The target was a metallo-beta-lactamase domain-containing protein from Bacteroidota.

Target sequence: MELKILGSSSKGNCYLLDNGKEALMIECGIAFKNVQKAVDFDITRIKACIISHEHGDHAKHVKRCLDAMIPCYMSDGTRNALGLASHPLAHAMTENVLHKIGNFGVLPFDTEHDAAQPFGFLIAHPECGTVLFATDTYYLQYTFDGLNNILIECNYRQDILDANVEAGLIPAKLRARTMKSHCSFETCKEILQANDLSEVHNIVLIHLSDGNSNAVEFQQGIADLTHKIVTVARSGMTINFNKSPF

Starting minibinder sequence: MLDVLWRRGYWGWALELLGKMRPKSPRRARARRILIRAVRRMRREAGDRAAQRRILAEALEEVERDGDPYAIRVMRRFVERWGEEEARARR

Modelled complex:
């Protein structure tokens, strides 16, 4: 099992869990041509796309995915916000209900974000084990046992955000919105510390802010805290996402 | 090569994954306990749709008596969709 990162920023988010026989697409915020290239144009290998919420950097290309006959799974609130309630390939997901997608199991849970009905995902597959996907949220309502791989938002650090406001590089209104809608470096550390990480192979930091983050310091800080393999997501990365490193 | 979860069928797999989620609030913990108990009963009655409908009705009544709007919404949505997801997963 590999994690392929097609994008992880405000410009667009899209990830693939791909073993060469079947793939799960997570988010559709990246131009579909990049998805096609990432699977060597074997589109039928993509069993579905799961979408956390309706914001453009996560869902902008959903119609292109549907036109390519890729089923898309999202909350009913997200489906309604995208105007997809009548589309035969746009499926509603329900929190705490298991959805089988090929050999992937997807269990959505509610998150805290400025959206109609945002989800995080607990994803299971024999090859990658149990994967946590948590984006665009400042709080998780759950802790999770037996995690093998983690994708977690690490958008900004408070001191960098504050310095950028004081320097006049961003407006104070944007700071307030960022704090309500994104996971800080400080909150990301708290979330990771609250979870049992003993079985974790990879921690992938996703959705870093272009101007309010520091990839090197974030990677090092989480690696020092967790003693795990920590990667900051960048477009074009492929990561070994097997259940264990062995 | 296949995970033991797939060999247990839909309900066994649902129990495994739900068991990995630990709610931080007492209300969510209570709702989860009711849901897990319902899913265990559903697994025992696999193939008996009438018995499964009764189990879900009883679980929904319990959650409604508790009065937590989140738990009521989650259980109602689960009742609406369980048959569709189970049928899809059996393939």

All structures and outcomes described here were computed, and none was measured by experiment.

## Variant 1: W13->Y

The binder's W13, in helix 2, lay against target L98, K100, F104 and G105. Relative to the starting design, which served as the template, W13->Y seemed to leave predicted complex formation unaffected. The smaller tyrosine ring kept only the L98 contact, apparently at little cost. The template stayed unchanged.

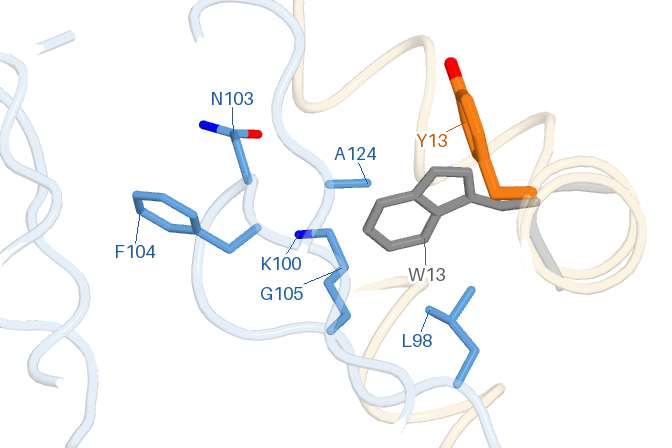
W13->Y near target L98, K100 and F104, with the old side chain gray, the new one orange and target residues blue. Throughout, dashed lines are the polar contacts of just the one model drawn; a bond that most other predictions lack is treated as absent in the text.

## Variant 2: L17->E

Further along helix 2, the binder's L17 touched target L107 and A124. L17->E was predicted to make a far looser binder than the template and was dropped. No reliable pose emerged, probably because burying a carboxylate against nonpolar side chains strips away its water without providing a partner for its charge.

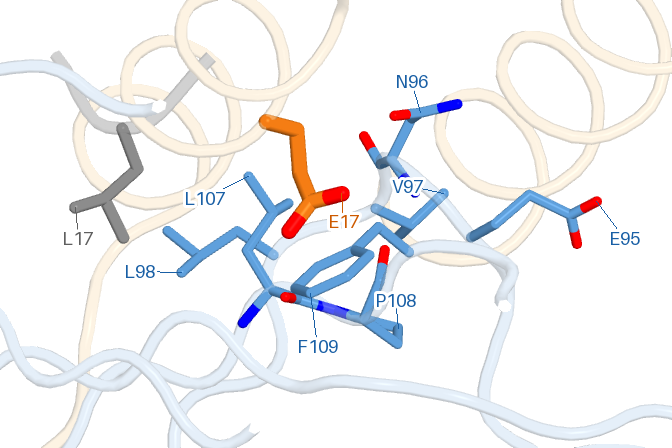
L17->E laid onto the template's pose, near target L98, L107 and F109.

## Variant 3: W13->Y + V39->S + R77->A

The binder's W13 covered the target patch around L98, while its V39, in helix 3, made no lasting contact. Its R77, in helix 5, touched target T94 and formed a salt bridge with E95. The combination was a predicted winner for binding and became the template.

Y13 now retained the tryptophan's contacts, reached target N103 and A124, and hydrogen-bonded to the N103 backbone. A77 kept T94 but lost the salt bridge, and S39 stayed off the target. Since W13->Y alone had been neutral, the gain probably involved one or both companions, perhaps through a subtle reseating of the helices.

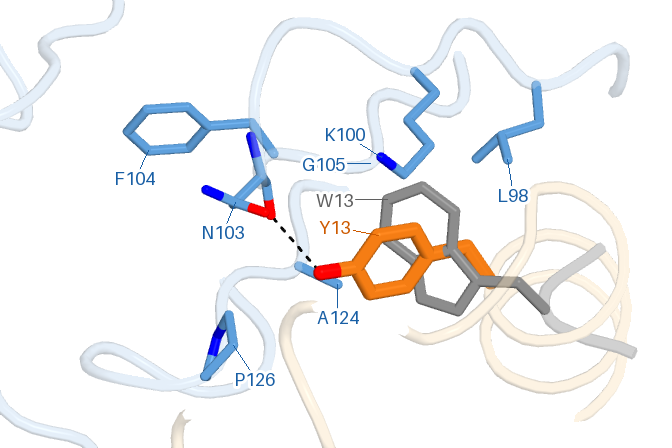
W13->Y near target L98, N103, F104 and A124.

## Variant 4: R8->Q + M21->L + R73->N

The binder's loop residue R8 grazed target K100. Its M21, in the short strand, lay against target L107, F109, Y142 and F144, and its R73, in helix 5, paired with target E95. Swapped into the template, these replacements did not appreciably alter predicted binding and were not kept. L21 touched target N96, Y142 and F144, while Q8 and N73 made no steady contact. The neutral result could have concealed opposing effects.

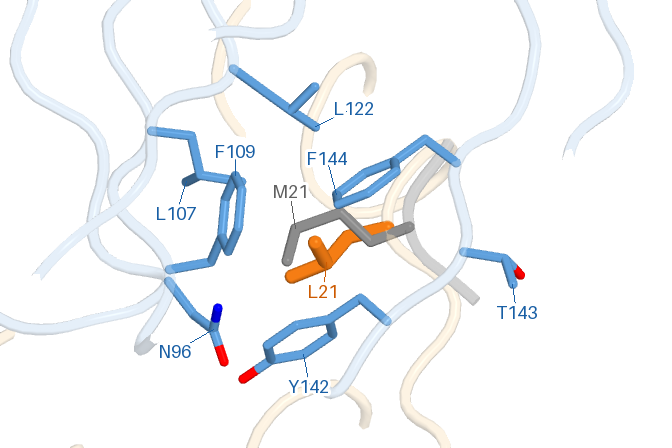
M21->L near target N96, Y142 and F144.

## Variant 5: K24->H

The binder's loop residue K24 touched target Q141 and Y142 and hydrogen-bonded to the backbones of L140 and Q141. With K24->H, predicted binding came out about equal, and the template was retained. Histidine preserved the Q141 backbone bond and exchanged the L140 bond for bonds to target Y139 and the T143 backbone, apparently an even trade.

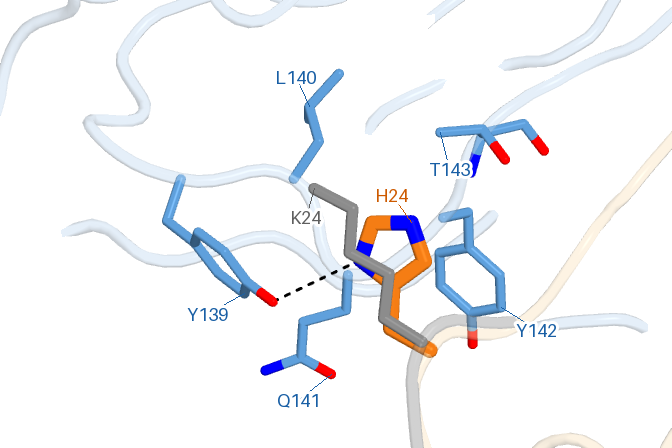
K24->H beside target Y139 through T143.

## Variant 6: M21->L

This time the binder's M21, resting on target L107, F109, Y142 and F144, was replaced alone. For predicted binding, M21->L was beneficial, and the variant became the template.

Leucine kept target Y142 and F144 and met L122 in place of L107 and F109, while the binder's L18 regained contact with target N96. A branched, less flexible side chain may have fitted this hydrophobic patch at a lower entropic cost. In hindsight, R8->Q, R73->N or both had probably masked the gain in variant 4.

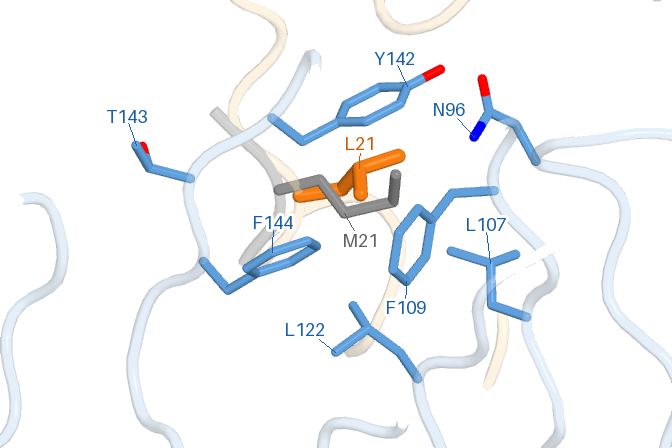
M21->L near target L122, Y142 and F144.

## Variant 7: Y70->H

The binder's Y70, in helix 5, rested on target E95 and hydrogen-bonded to it. Relative to the template, Y70->H seemed to disfavor complex formation in the model and was dropped. Histidine bonded to both E95 and N96 of the target, but the binder's Y13 lost target N103 and F104. The shorter ring may have gained local bonds at the expense of the fit elsewhere.

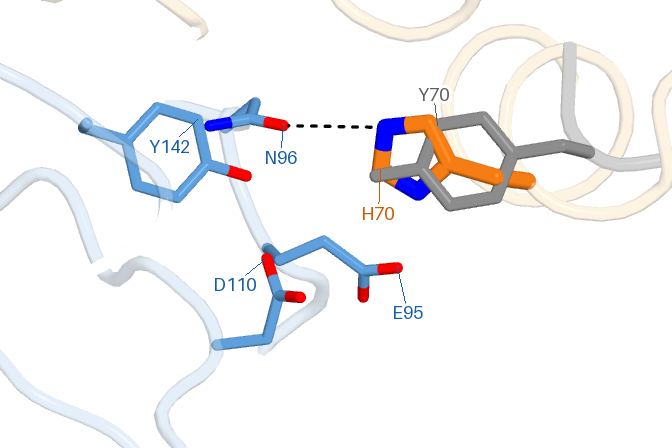
Y70->H near target E95 and N96.

## Variant 8: R8->D + A77->Y + F78->L

The binder's R8 brushed target K100, while its A77 and F78, in helix 5, touched target T94 and V97, respectively. The replacements were expected to make a much looser binder and were discarded.

D8 made no steady contact, Y77 reached both T94 and V97, and L78 kept V97. The binder's Y13 exchanged its bond to target N103 for backbone bonds to G105 and A124. Redistributing bulk along helix 5 may have disturbed the fit, although no single replacement could be blamed.

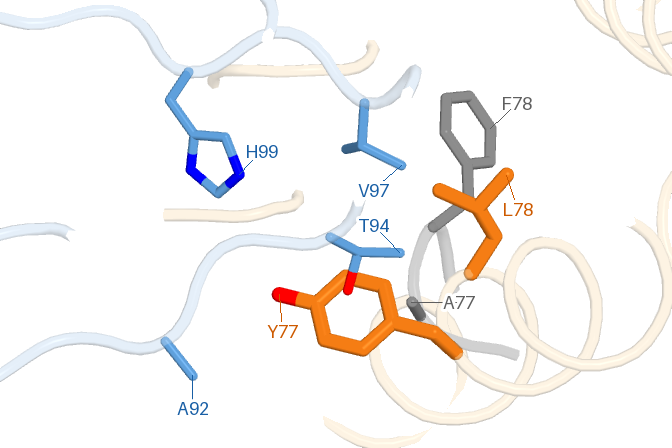
A77->Y + F78->L near target T94, V97 and H99.

## Variant 9: K20->A + L21->I + P23->W

The binder's K20, ending helix 2, hydrogen-bonded to target T130 and paired backbone to backbone with D145. Its strand residue L21 touched target L122, Y142 and F144, and its P23 touched Y142. This set was a heavy loser for predicted binding and was rejected. No dependable pose was found. Removing the lysine side chain, moving the branch point at 21 or adding a bulky indole could each have disrupted pairing with the target.

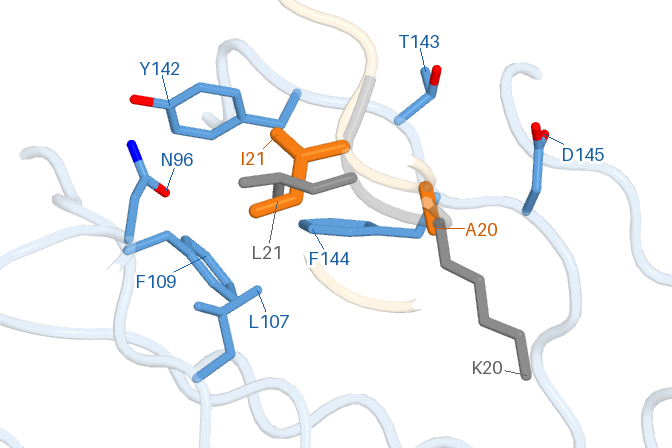
K20->A + L21->I near target Y142, F144 and D145.

## Variant 10: Y70->V

The binder's Y70 supplied both packing and a hydrogen bond to target E95. Swapped into the template, Y70->V severely impaired predicted binding and was not kept. Valine scarcely reached E95, and the binder's Y13 again lost its bond to target N103. Together with the histidine result, this suggested that the position needed tyrosine's length as well as a polar tip.

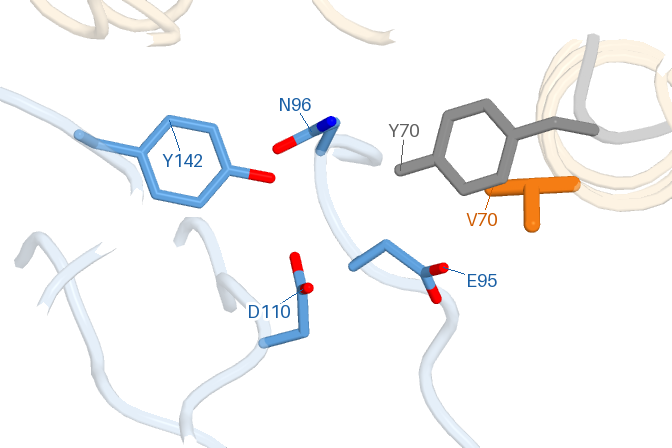
Y70->V near target E95, N96 and D110.

## Variant 11: A77->S

The binder's A77 set its methyl group against target T94. With A77->S, predicted binding came out weaker, so alanine stayed. Serine still touched T94, but the binder's Y13 lost target K100 and N103. The local contacts did not explain the decline, although serine's lower helix propensity may have contributed.

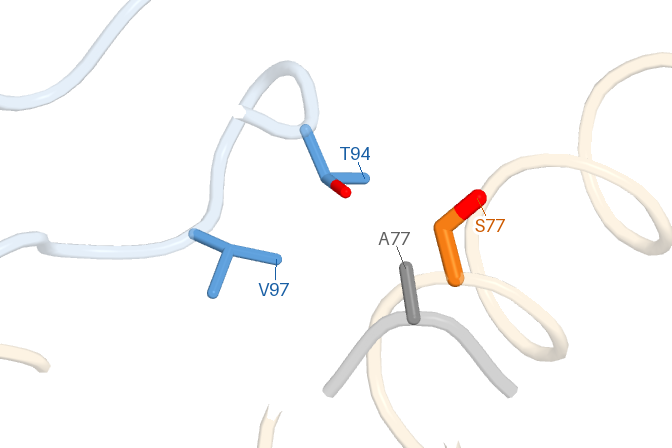
A77->S near target T94 and V97.

## Variant 12: R22->E

The binder's strand residue R22 paired its backbone with target T143 and formed a salt bridge with D145. For predicted binding, R22->E was strongly detrimental, and it was rejected. The model gave no trustworthy pose. Reversing the charge probably turned attraction to D145 into repulsion, right beside the backbone bonds that aligned the two chains.

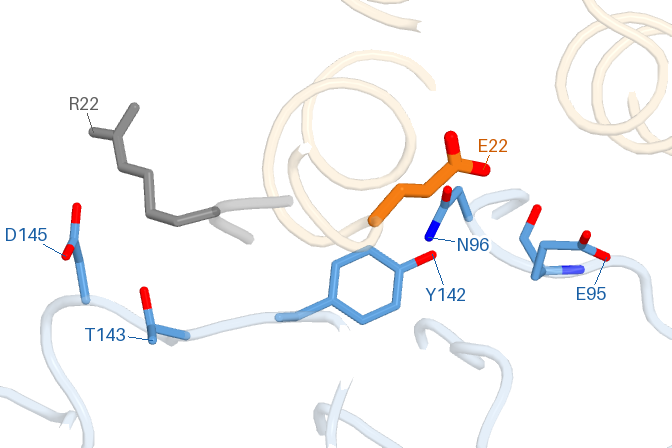
R22->E laid onto the template's pose, near target T143 and D145.

## Variant 13: R28->W

In helix 3, the binder's R28 formed a salt bridge with target D110 and lay along Q141 and Y142. Relative to the template, R28->W seemed to strongly disfavor predicted complex formation and was dropped. No convincing pose remained. A rigid, uncharged indole could not supply the ion pair and may have crowded the site.

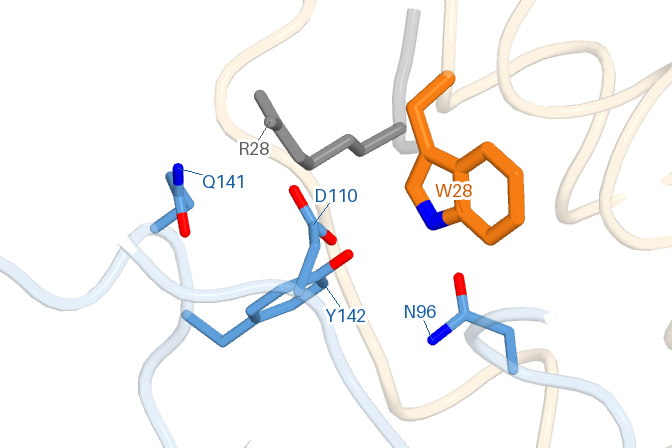
R28->W laid onto the template's pose, near target D110, Q141 and Y142.

## Variant 14: L17->A + K20->R + R81->Q

The binder's L17 touched target L107, L122 and A124, and its K20 bonded to T130 and D145. Its R81, in helix 5, lay on target V97 and hydrogen-bonded to H99. The replacements were predicted to make a looser binder, and the template stood.

R20 preserved the lysine's contacts, whereas A17 kept only L107 and Q81 merely brushed V97 and H99. The shortened side chains were therefore the likelier causes, though neither was tested alone.

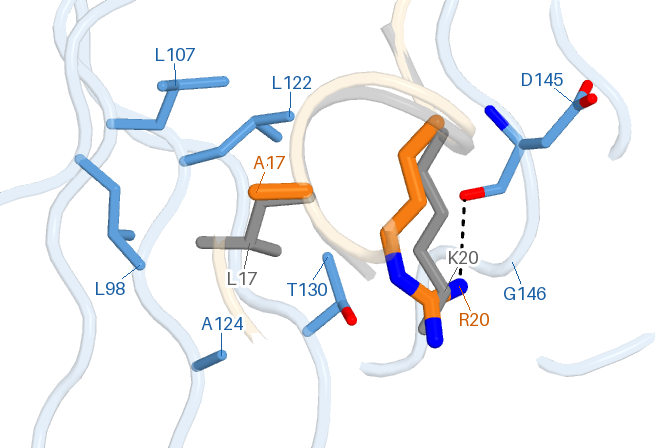
L17->A + K20->R near target L107, L122, T130 and D145.

## Variant 15: R8->N + Y13->Q + K24->S

The binder's R8 grazed target K100, its Y13 spanned the patch from L98 to A124, and its K24 held L140, Q141 and Y142. This combination was a major loser for predicted binding and was discarded. The pose shifted, with N8 off the target, Q13 just reaching L98 and S24 just reaching Q141. Weakening two separate anchors at once probably let the binder slip.

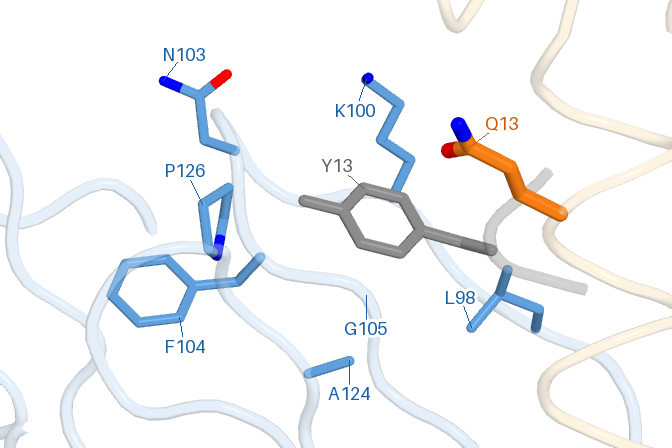
Y13->Q near target L98, N103 and F104.

## Variant 16: W6->Y

The binder's W6, in helix 1, rested on target P126. Swapped into the template, W6->Y made no real difference to predicted binding and was not adopted. Tyrosine kept the contact, suggesting that either aromatic ring could cover the proline.

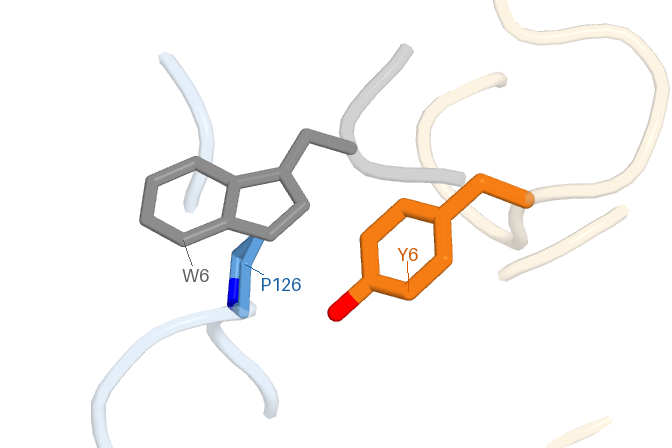
W6->Y beside target P126, with the old binder laid onto the new pose.

## Variant 17: K20->Y + R22->Y + R81->D

The binder's K20 bonded to target T130, its R22 paired with D145, and its R81 bonded to H99. With these replacements, predicted binding came out far weaker, and the template was retained. No pose could be assigned with confidence. Losing positive charge beside the acidic D145 was a plausible cause, but the aspartate at 81 could also have contributed.

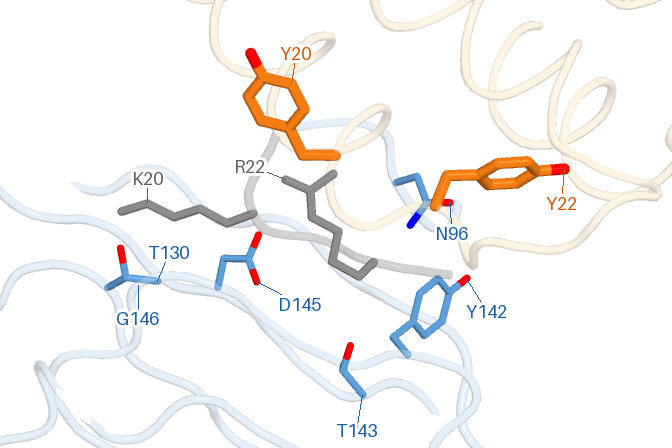
K20->Y + R22->Y laid onto the template's pose, near target T130, T143 and D145.

## Variant 18: K20->R + R28->T + Y70->M

The binder's K20 engaged target T130 and D145, its R28 paired with D110, and its Y70 bonded to E95. For predicted binding, the set was severely detrimental, and it was rejected. It yielded no reliable pose. Because arginine had preserved the contacts at 20 in variant 14, suspicion fell mainly on positions 28 and 70, where the new side chains were ill suited to the target's carboxylates.

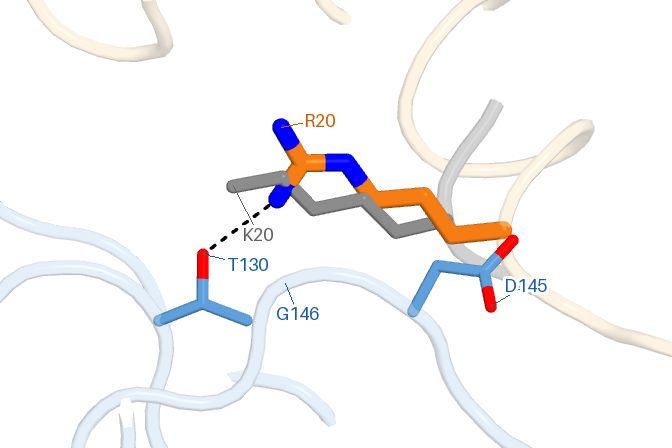
K20->R near target T130, D145 and G146.

## What the target favored

The best design overall was variant 6, which carried W13->Y + M21->L + V39->S + R77->A and was predicted to bind better than the starting design.

Final sequence: MLDVLWRRGYWGYALELLGKLRPKSPRRARARRILIRASRRMRREAGDRAAQRRILAEALEEVERDGDPYAIRVMRAFVERWGEEEARARR

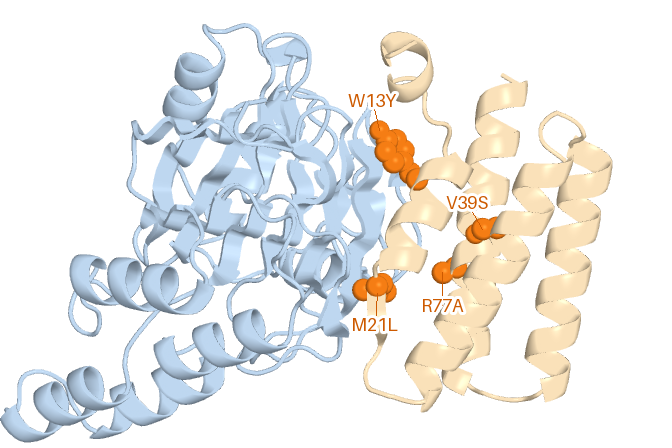
The final complex, with the target pale blue, the binder pale orange and side chains that differ from the start shown as orange spheres.

The predictions favored a hydrophobic center, with leucines at binder positions 17 and 21 covering target L107, L122, A124, Y142 and F144. Beside it, an aromatic residue at binder position 13 covered target L98 and F104. Its tyrosine bond to the target's N103 backbone was present in both improved designs and missing from several poorer ones.

Around this center, the models favored backbone pairing of binder residues 20, 22 and 24 with target D145, T143 and Q141. The target's acidic residues were best met by the binder's R22 at D145, R28 at D110 and Y70 at E95. Alanine suited binder position 77 better than serine, while position 6 tolerated tyrosine and position 24 histidine.

The changes to avoid, according to the predictions, were a negative charge at binder position 17 or 22, loss of the arginine at 28, and a shorter side chain at 70, even one that offered extra hydrogen bonds.